Fitting a minibinder to a DUF2493 protein

The surface this binder covers consists of a helix, a neighboring strand and the loops around them. It belongs to a DUF2493 domain-containing protein from a Pseudonocardiaceae bacterium. All structures and binding effects described here are computed, not measured.

Target sequence: MDRPAETGARGRAWTYQLPEQPLPVRFRRVLVTGSREWTDVVVIREALAGEWGDGTAVLVSGACPRGADRIAEQVWTRWGGQLECHPADWHRHGRAAGYRRNAAMVALGADICLAFIRDDSPGASHTAELADAAGIPTAATPLHIGRTRDLSWAGF

Starting binder, 64 residues: MKEVVKKLREKFKGKPVEIQLLPENHMRIIQIEKDPDLQKEIMEELWELFEKGELPGVSYIMLN

In silico complex, binder last:
């Protein structure tokens, strides 16, 4: 983990800080994606429990009003965890809004992507494929295609 | 987005939460102290707005 902020004393860097001062806290980012028809709360809860850690991680979600996103948000909220939600801008981008939201969300980076794919879910597959291309470790649960190391299952 | 932030500030006025409008129509919601019940109330309001499509391009972070 390399921190360029030491050189980033913008015009408001107003003190010569001791090198031993704590670095700014960066929270682990857990990106979720999945079927809008996902209903199995237990699978999502168990996957999220594995990523909970000390409780400071941020859940990154596409804010879909149902399915995996909503379930994950509900679970994480009940635990008191931090959330970052990315609703699609359907008014501005129409049918492309979901894909644009997925791309923007992945571009911000994540430490892991959890994909809850049921059947052939093109939207969830898109986010998982983008996460894999960005080098984000990605796990699909339940596993019904491909290996976790190879996340290009949409290349079928 | 200014109108959404204004509405949320009014609804949660007097609660230990700060609602910030950020560049590019992003919104940040900060809990001053951990309160899972308040967080649930805030999320329920956001979920309603998400379902109506009234939060274009929004991200937020809730801190405990």
């Amino acid at each position: 983990m390399d921190r360029p902020a030491e050189t980033g004393a913008r015009g408001r860097a107003w003190t010569y800080q001791l090198p031993e001062q704590p670095l700014p806290v960066r929270f682990r980012r857990v990106l979720v994606t999945g079927s809008r028809e996902w209903t199995d709360v237990v699978v999502i809860r168990e996957a999220l429990a594995g990523e909970w850690g000390d409780g400071t991680a941020v859940l990154v979600s596409g804010a879909c009003p149902r399915g995996a996103d909503r379930i994950a948000e509900q679970v994480w909220t009940r635990w008191g965890g931090q959330l970052e939600c990315h609703p699609a801008d359907w008014h501005r981008h129409g049918r492309a809004a979901g894909y644009r939201r997925n791309a923007a969300m992945v571009a911000l980076g994540a430490d892991i992507c959890l994909a809850f794919i049921r059947d052939d879910s093109p939207g969830a597959s898109h986010t998982a494929e983008l996460a894999d291309a960005a080098g984000i470790p990605t796990a699909a649960t339940p596993l019904h295609i491909g290996r976790t190391r190879d996340l290009s299952w949409a290349g079928f | 987005m200014k109108e959404v932030v204004k509405k949320l500030r009014e609804k949660f006025k007097g609660k230990p939460v700060e609602i910030q409008l950020l560049p590019e129509n992003h919104m940040r919601i900060i809990q001053i102290e951990k309160d899972p019940d308040l967080q649930k109330e805030i999320m329920e309001e956001l979920w309603e707005l998400f379902e109506k499509g009234e939060l274009p391009g929004v991200s937020y972070i809730m801190l405990n």

The binder's second helix lies against the target helix carrying R70, E73, Q74 and T77, while its third strand meets the target around Q82 to H86. Mutations are always in the binder. Each design is built on and compared with the baseline, the best design so far.

Problem: Strand residue I61 only grazes target Q82, L83 and E84. What does I61P do?

Solution: It is predicted to weaken binding sharply, leaving no reliable docked structure. Proline lacks a backbone NH and fits strands poorly, so it probably distorts this one.

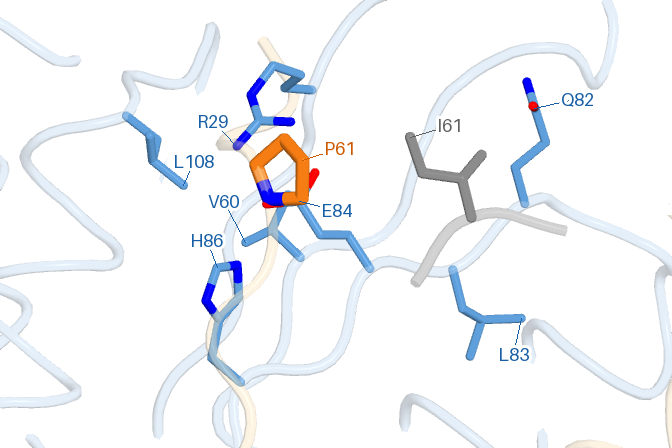
I61P overlaid on the baseline pose near Q82, L83 and E84, with the old side chain gray, the new one orange and target residues blue. Here and below, any dashes link polar atoms that lie close in one sampled model; the discussion ignores those that don't recur across predictions.

Problem: Helix residue Q39 rests on target T77 and G80 and hydrogen bonds to the G81 backbone. How does Q39N fare?

Solution: The mutation is predicted to impair binding severely, and the binder's placement becomes uncertain. Asparagine keeps the amide but is one carbon shorter, perhaps too short to reach G81.

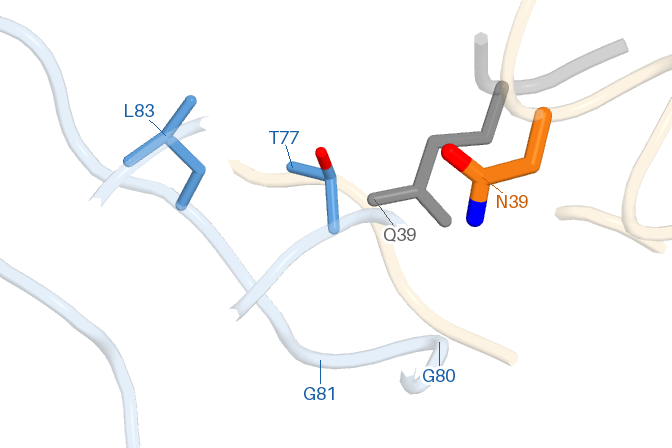
Q39N beside target T77, G80 and G81.

Problem: W47 lies across target R70, E73 and Q74, hydrogen bonding to E73. What happens with W47E?

Solution: Predicted binding is much weaker, with no dependable pose. Glutamate likely fails to replace the broad indole surface, and may be repelled by E73.

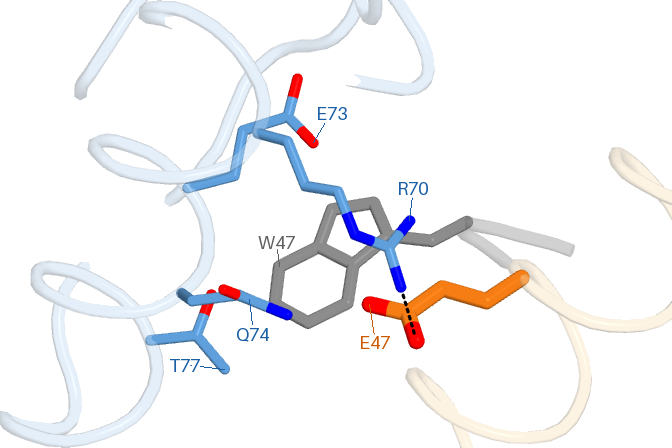
W47E against target R70, E73 and Q74.

Problem: Loop residue L55 just brushes target P87. What follows from L55D?

Solution: This is predicted to weaken binding greatly, and no clear complex emerges. So faint a contact doesn't explain the loss, though leucine may support the binder's own loop.

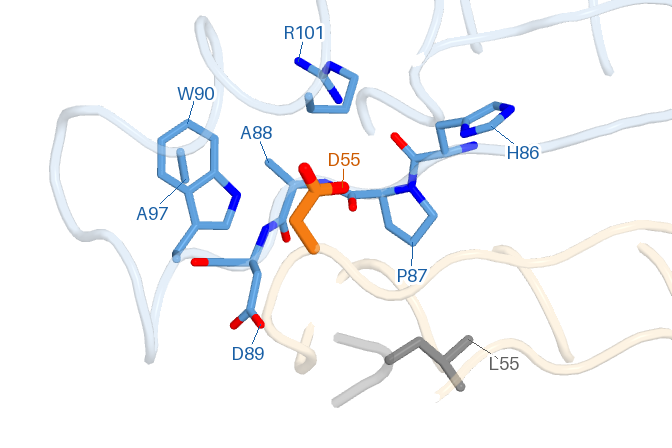
L55D overlaid on the baseline pose near target P87, A88 and D89.

Problem: E51 touches target P65 and forms a salt bridge with R70. What is the effect of E51Q?

Solution: A large drop in binding is predicted, and the pose is unresolved. Glutamine is similar in size but neutral, suggesting that the starting interface leans on this charge pair.

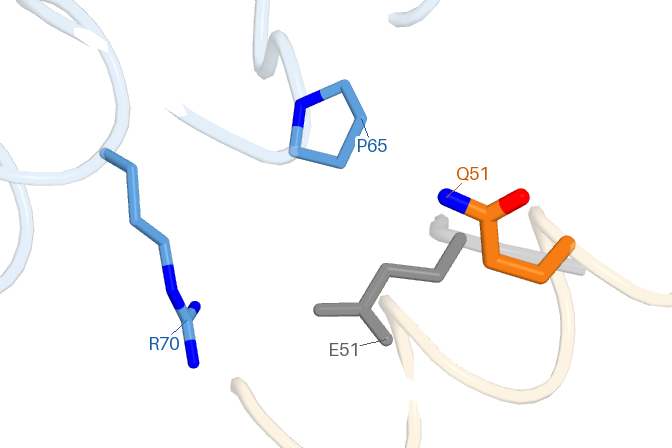
E51Q near target P65 and R70.

Problem: Q39 bonds to target G81, E51 pairs with R70, and M62 skims Q82 and L83. How do Q39E, E51F and M62Q perform together?

Solution: They are predicted to impair binding heavily, leaving no trustworthy arrangement. Glutamate cannot donate a hydrogen bond to a backbone carbonyl and phenylalanine cannot form a salt bridge, but the blame can't be divided.

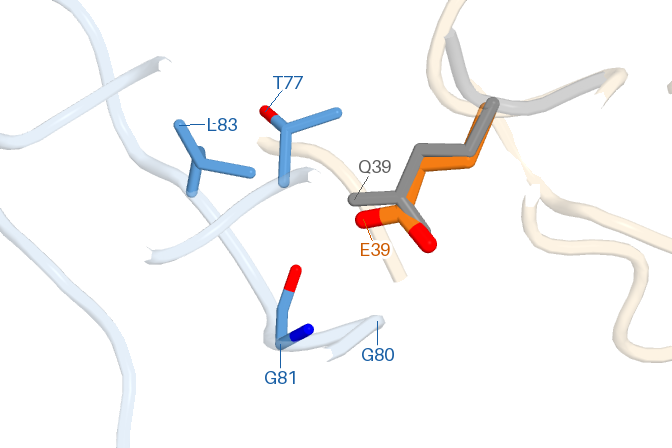
Q39E overlaid on the baseline pose near target T77, G80 and G81.

Problem: What about Q39R, E51R and P56A, which replace the partners of target G81, R70 and D89, respectively?

Solution: The trio is predicted to weaken binding drastically, with no settled docking position. Arginine may crowd the glycine turn or repel R70, and alanine may loosen the loop; none is tested alone.

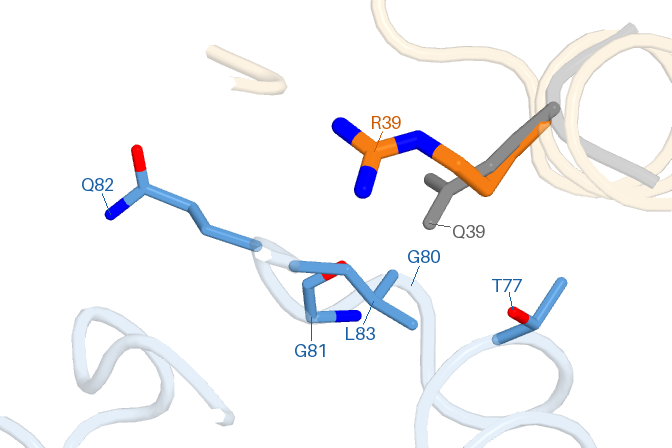
Q39R overlaid on the baseline pose near target T77, G80 and G81.

Problem: Strand residue Y60 sits against target C85. What comes of Y60W?

Solution: It is predicted to strengthen binding, and Y60W joins the baseline. The larger ring contacts target E84 and H86, although binder S59 leaves H86. Binder I61 gains a backbone hydrogen bond with C85, M43 reaches L83, and L55 settles onto P87. Tryptophan plausibly helps seat the two strands together.

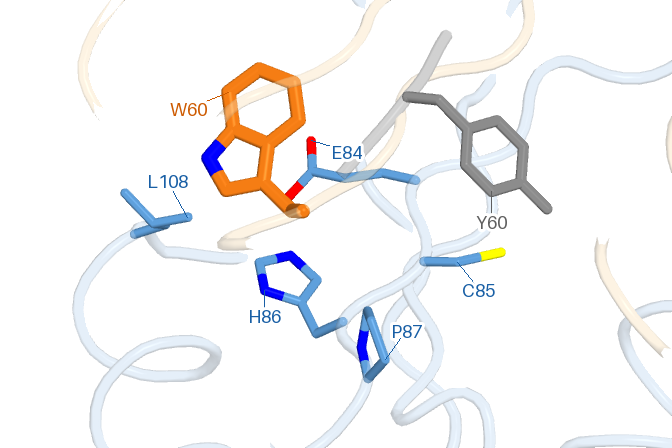
Y60W near target E84, C85 and H86, with the old binder overlaid on the new pose.

Problem: I61 now shares a backbone hydrogen bond with target C85. What does I61N change?

Solution: Binding is predicted to weaken substantially, and the binder cannot be placed reliably. Asparagine could make the same backbone bond, but it favors strands less than β-branched isoleucine, which may undermine the pairing.

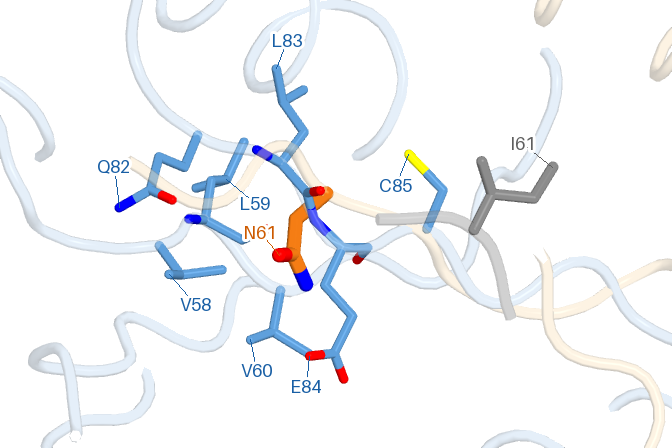
I61N overlaid on the baseline pose near target L83, E84 and C85.

Problem: E51 contacts target P65 and R70, L55 rests on P87, and L63 both packs and pairs backbones with L83. How do E51H, L55F and L63Q fare?

Solution: This design is predicted to impair binding markedly. In a shifted pose, H51 keeps P65 but loses the salt bridge, F55 stays on P87, and Q63 merely grazes Q82. Binder M43 also leaves target T77. These losses probably outweigh new contacts, such as binder W47 with target A63 and C64.

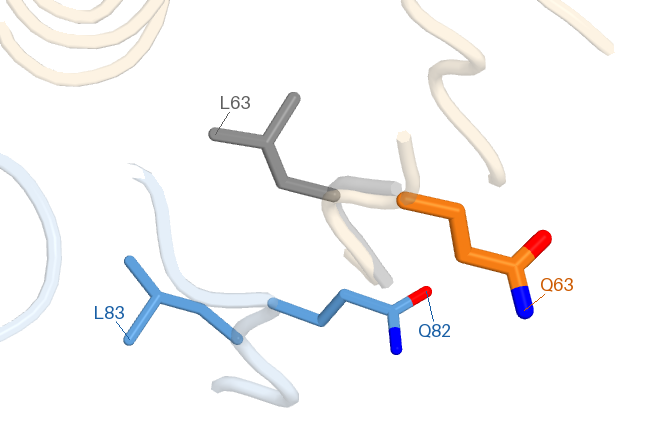
L63Q beside target Q82 and L83.

Problem: E51 pairs with target R70, L63 holds L83, and N64 hydrogen bonds to Q82. What do E51P, L63F and N64S do?

Solution: The prediction is far weaker binding, without a convincing complex. Proline within a helix is a natural suspect, though either change at the binder's tail could contribute.

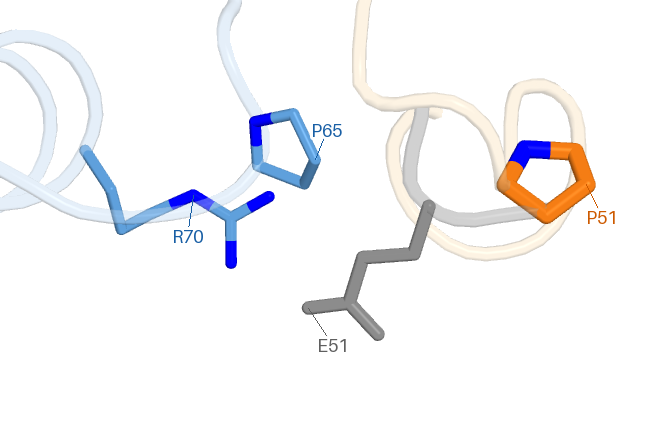
E51P overlaid on the baseline pose near target P65 and R70.

Problem: How about E51L, L55D and L63Y, at the positions touching target R70, P87 and L83, respectively?

Solution: Together they are predicted to weaken binding severely, and docking is again uncertain. L55D was damaging alone in the starting design and may be enough to explain this.

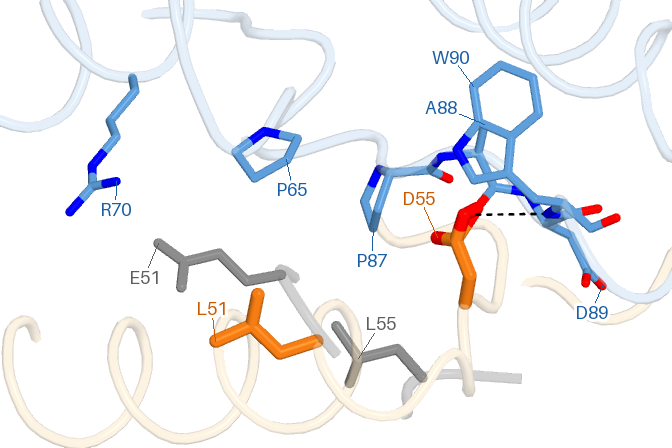
L55D and E51L near target P65, R70 and P87.

Problem: Helix residue M43 nestles against target T77 and L83. What is the effect of M43G?

Solution: It is predicted to impair binding greatly, with no well-defined pose. Glycine likely empties the space between the target's helix and strand while destabilizing the binder's helix.

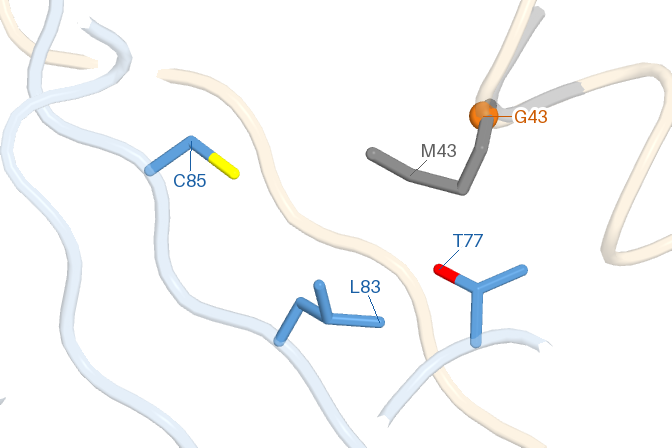
M43G overlaid on the baseline pose near target T77, L83 and C85.

Problem: Q39 still touches target G80 and bonds to the G81 backbone. What happens with Q39I?

Solution: Predicted binding falls steeply. Isoleucine makes only glancing contact with T77, and binder W47 loses a backbone hydrogen bond to R70. Taken with Q39N, this suggests the site needs both glutamine's reach and its amide.

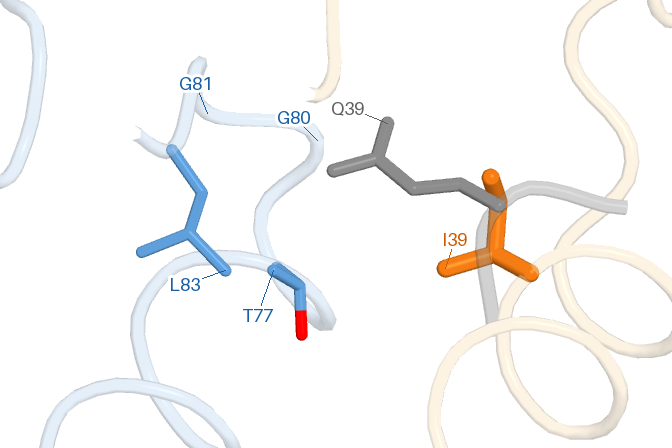
Q39I beside target T77, G80 and G81.

Problem: Strand residue M62 leans on target E84. How does M62L do?

Solution: The swap is predicted to improve binding and is carried forward. The pose shifts, and L62 pairs its backbone with target L83. Binder K34 bonds to the target G55 backbone, P36 meets G80, and Q39 regains T77. Meanwhile, F50 leaves target A63 and C85, and W47 loses its backbone bond to R70. Leucine may help by repositioning the strand, since its new bond doesn't involve the side chain.

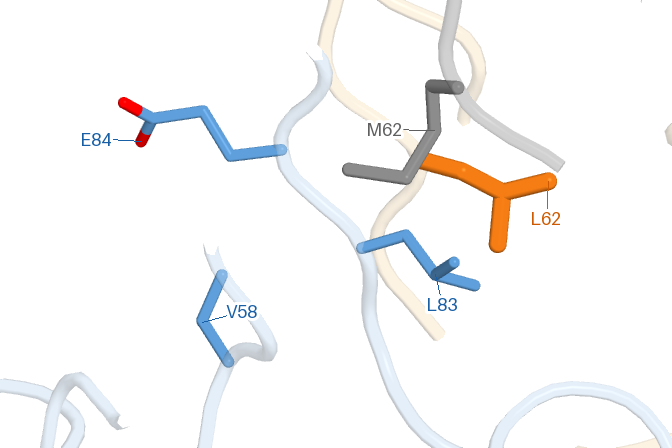
M62L near target V58, L83 and E84.

Problem: F50 lies on target P65 and P87, P56 grazes P87, and I61 touches E84. What results from F50G, P56E and I61T?

Solution: The combination is predicted to strengthen binding, and all three enter the baseline. The pose moves again, giving up the recent K34, P36 and Q39 gains. G50 makes no lasting contact, and T61, β-branched like isoleucine, only skims L83 and E84. E56 rests on target W90 and hydrogen bonds to H91's side chain and backbone, despite the like charge of nearby D89. Binder G57 also pairs backbones with target A88. This loop grip may explain the gain, but no single mutation can be credited.

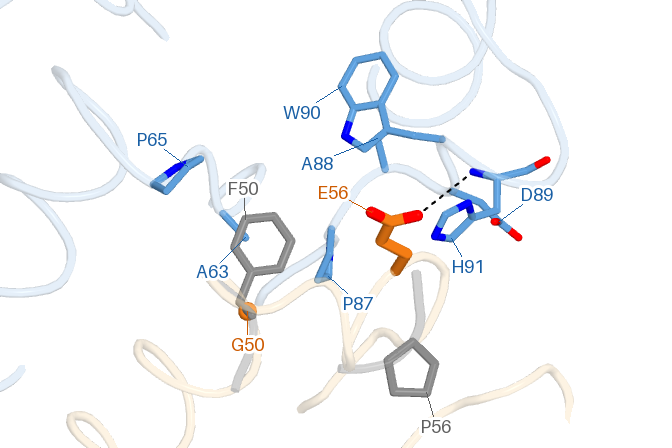
P56E and F50G near target P65, P87, D89, W90 and H91.

Problem: E51 retains its salt bridge with target R70. What does E51K do?

Solution: Predicted binding is essentially unchanged, so the baseline keeps E51. Lysine makes no persistent target contact. Given the earlier E51Q result, the improved strand and loop contacts may have made the bridge dispensable.

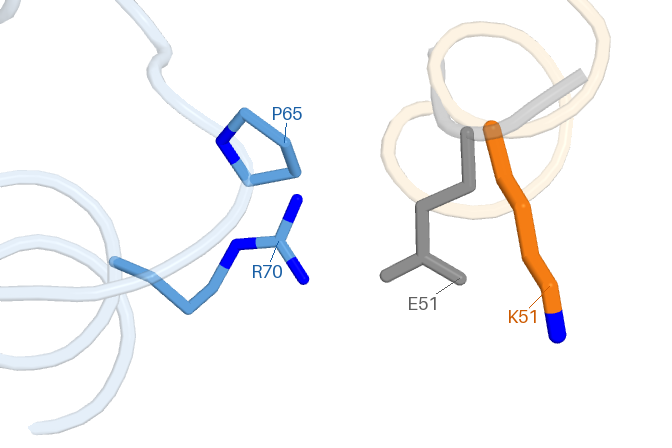
E51K near target P65 and R70.

Problem: Q20, on the binder's first strand, has no regular contact with the target. What about Q20L?

Solution: Binding is predicted to stay about the same, and the mutation is not kept. Leucine also stays clear of the target, which likely explains the indifference.

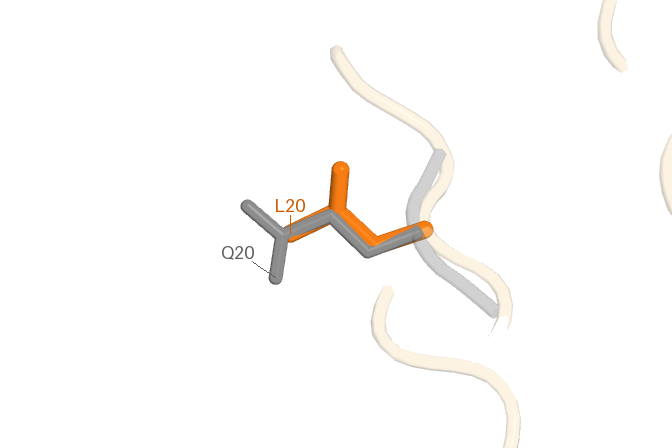
Q20L, with no target residue close enough to draw.

The best design overall carries F50G, P56E, Y60W, I61T and M62L. It is predicted to bind far more strongly than the start, with a confidently modelled interface.

Final binder: MKEVVKKLREKFKGKPVEIQLLPENHMRIIQIEKDPDLQKEIMEELWELGEKGELEGVSWTLLN

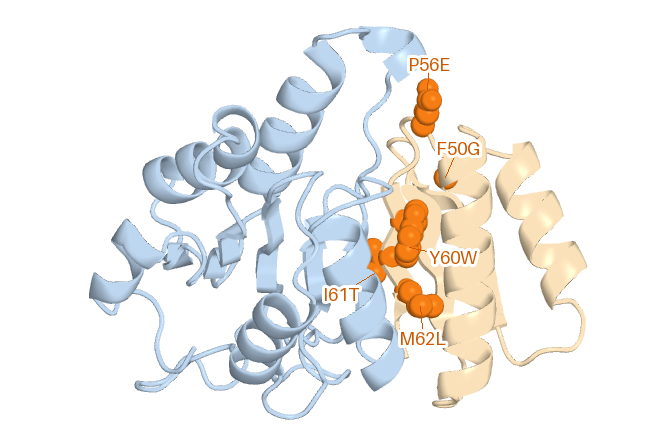
The final complex, with the target pale blue, the binder pale orange and side chains that differ from the start as orange spheres.

On the binder's helix, the predictions favor glutamine at 39 to reach the target G81 backbone, a nonpolar side chain such as methionine at 43 against T77 and L83, and tryptophan at 47 across R70, E73 and Q74. Glutamate at 51 pairs with R70 and appears important early, but replaceable in the final interface.

Along the strand, they favor tryptophan at 60 and leucine at 62, whose backbones pair with target C85 and L83, and a β-branched residue between them. Binder L63 and N64 finish the contact at target Q82. In the loop, glutamate at 56 reaching target W90 and H91 is favored as part of a set with G50 and T61.

The predictions argue against shortening Q39 or making it nonpolar, stripping M43 to glycine, placing acids at 47 or 55, and putting proline or asparagine at 61, even where the original side chain hardly touches the target.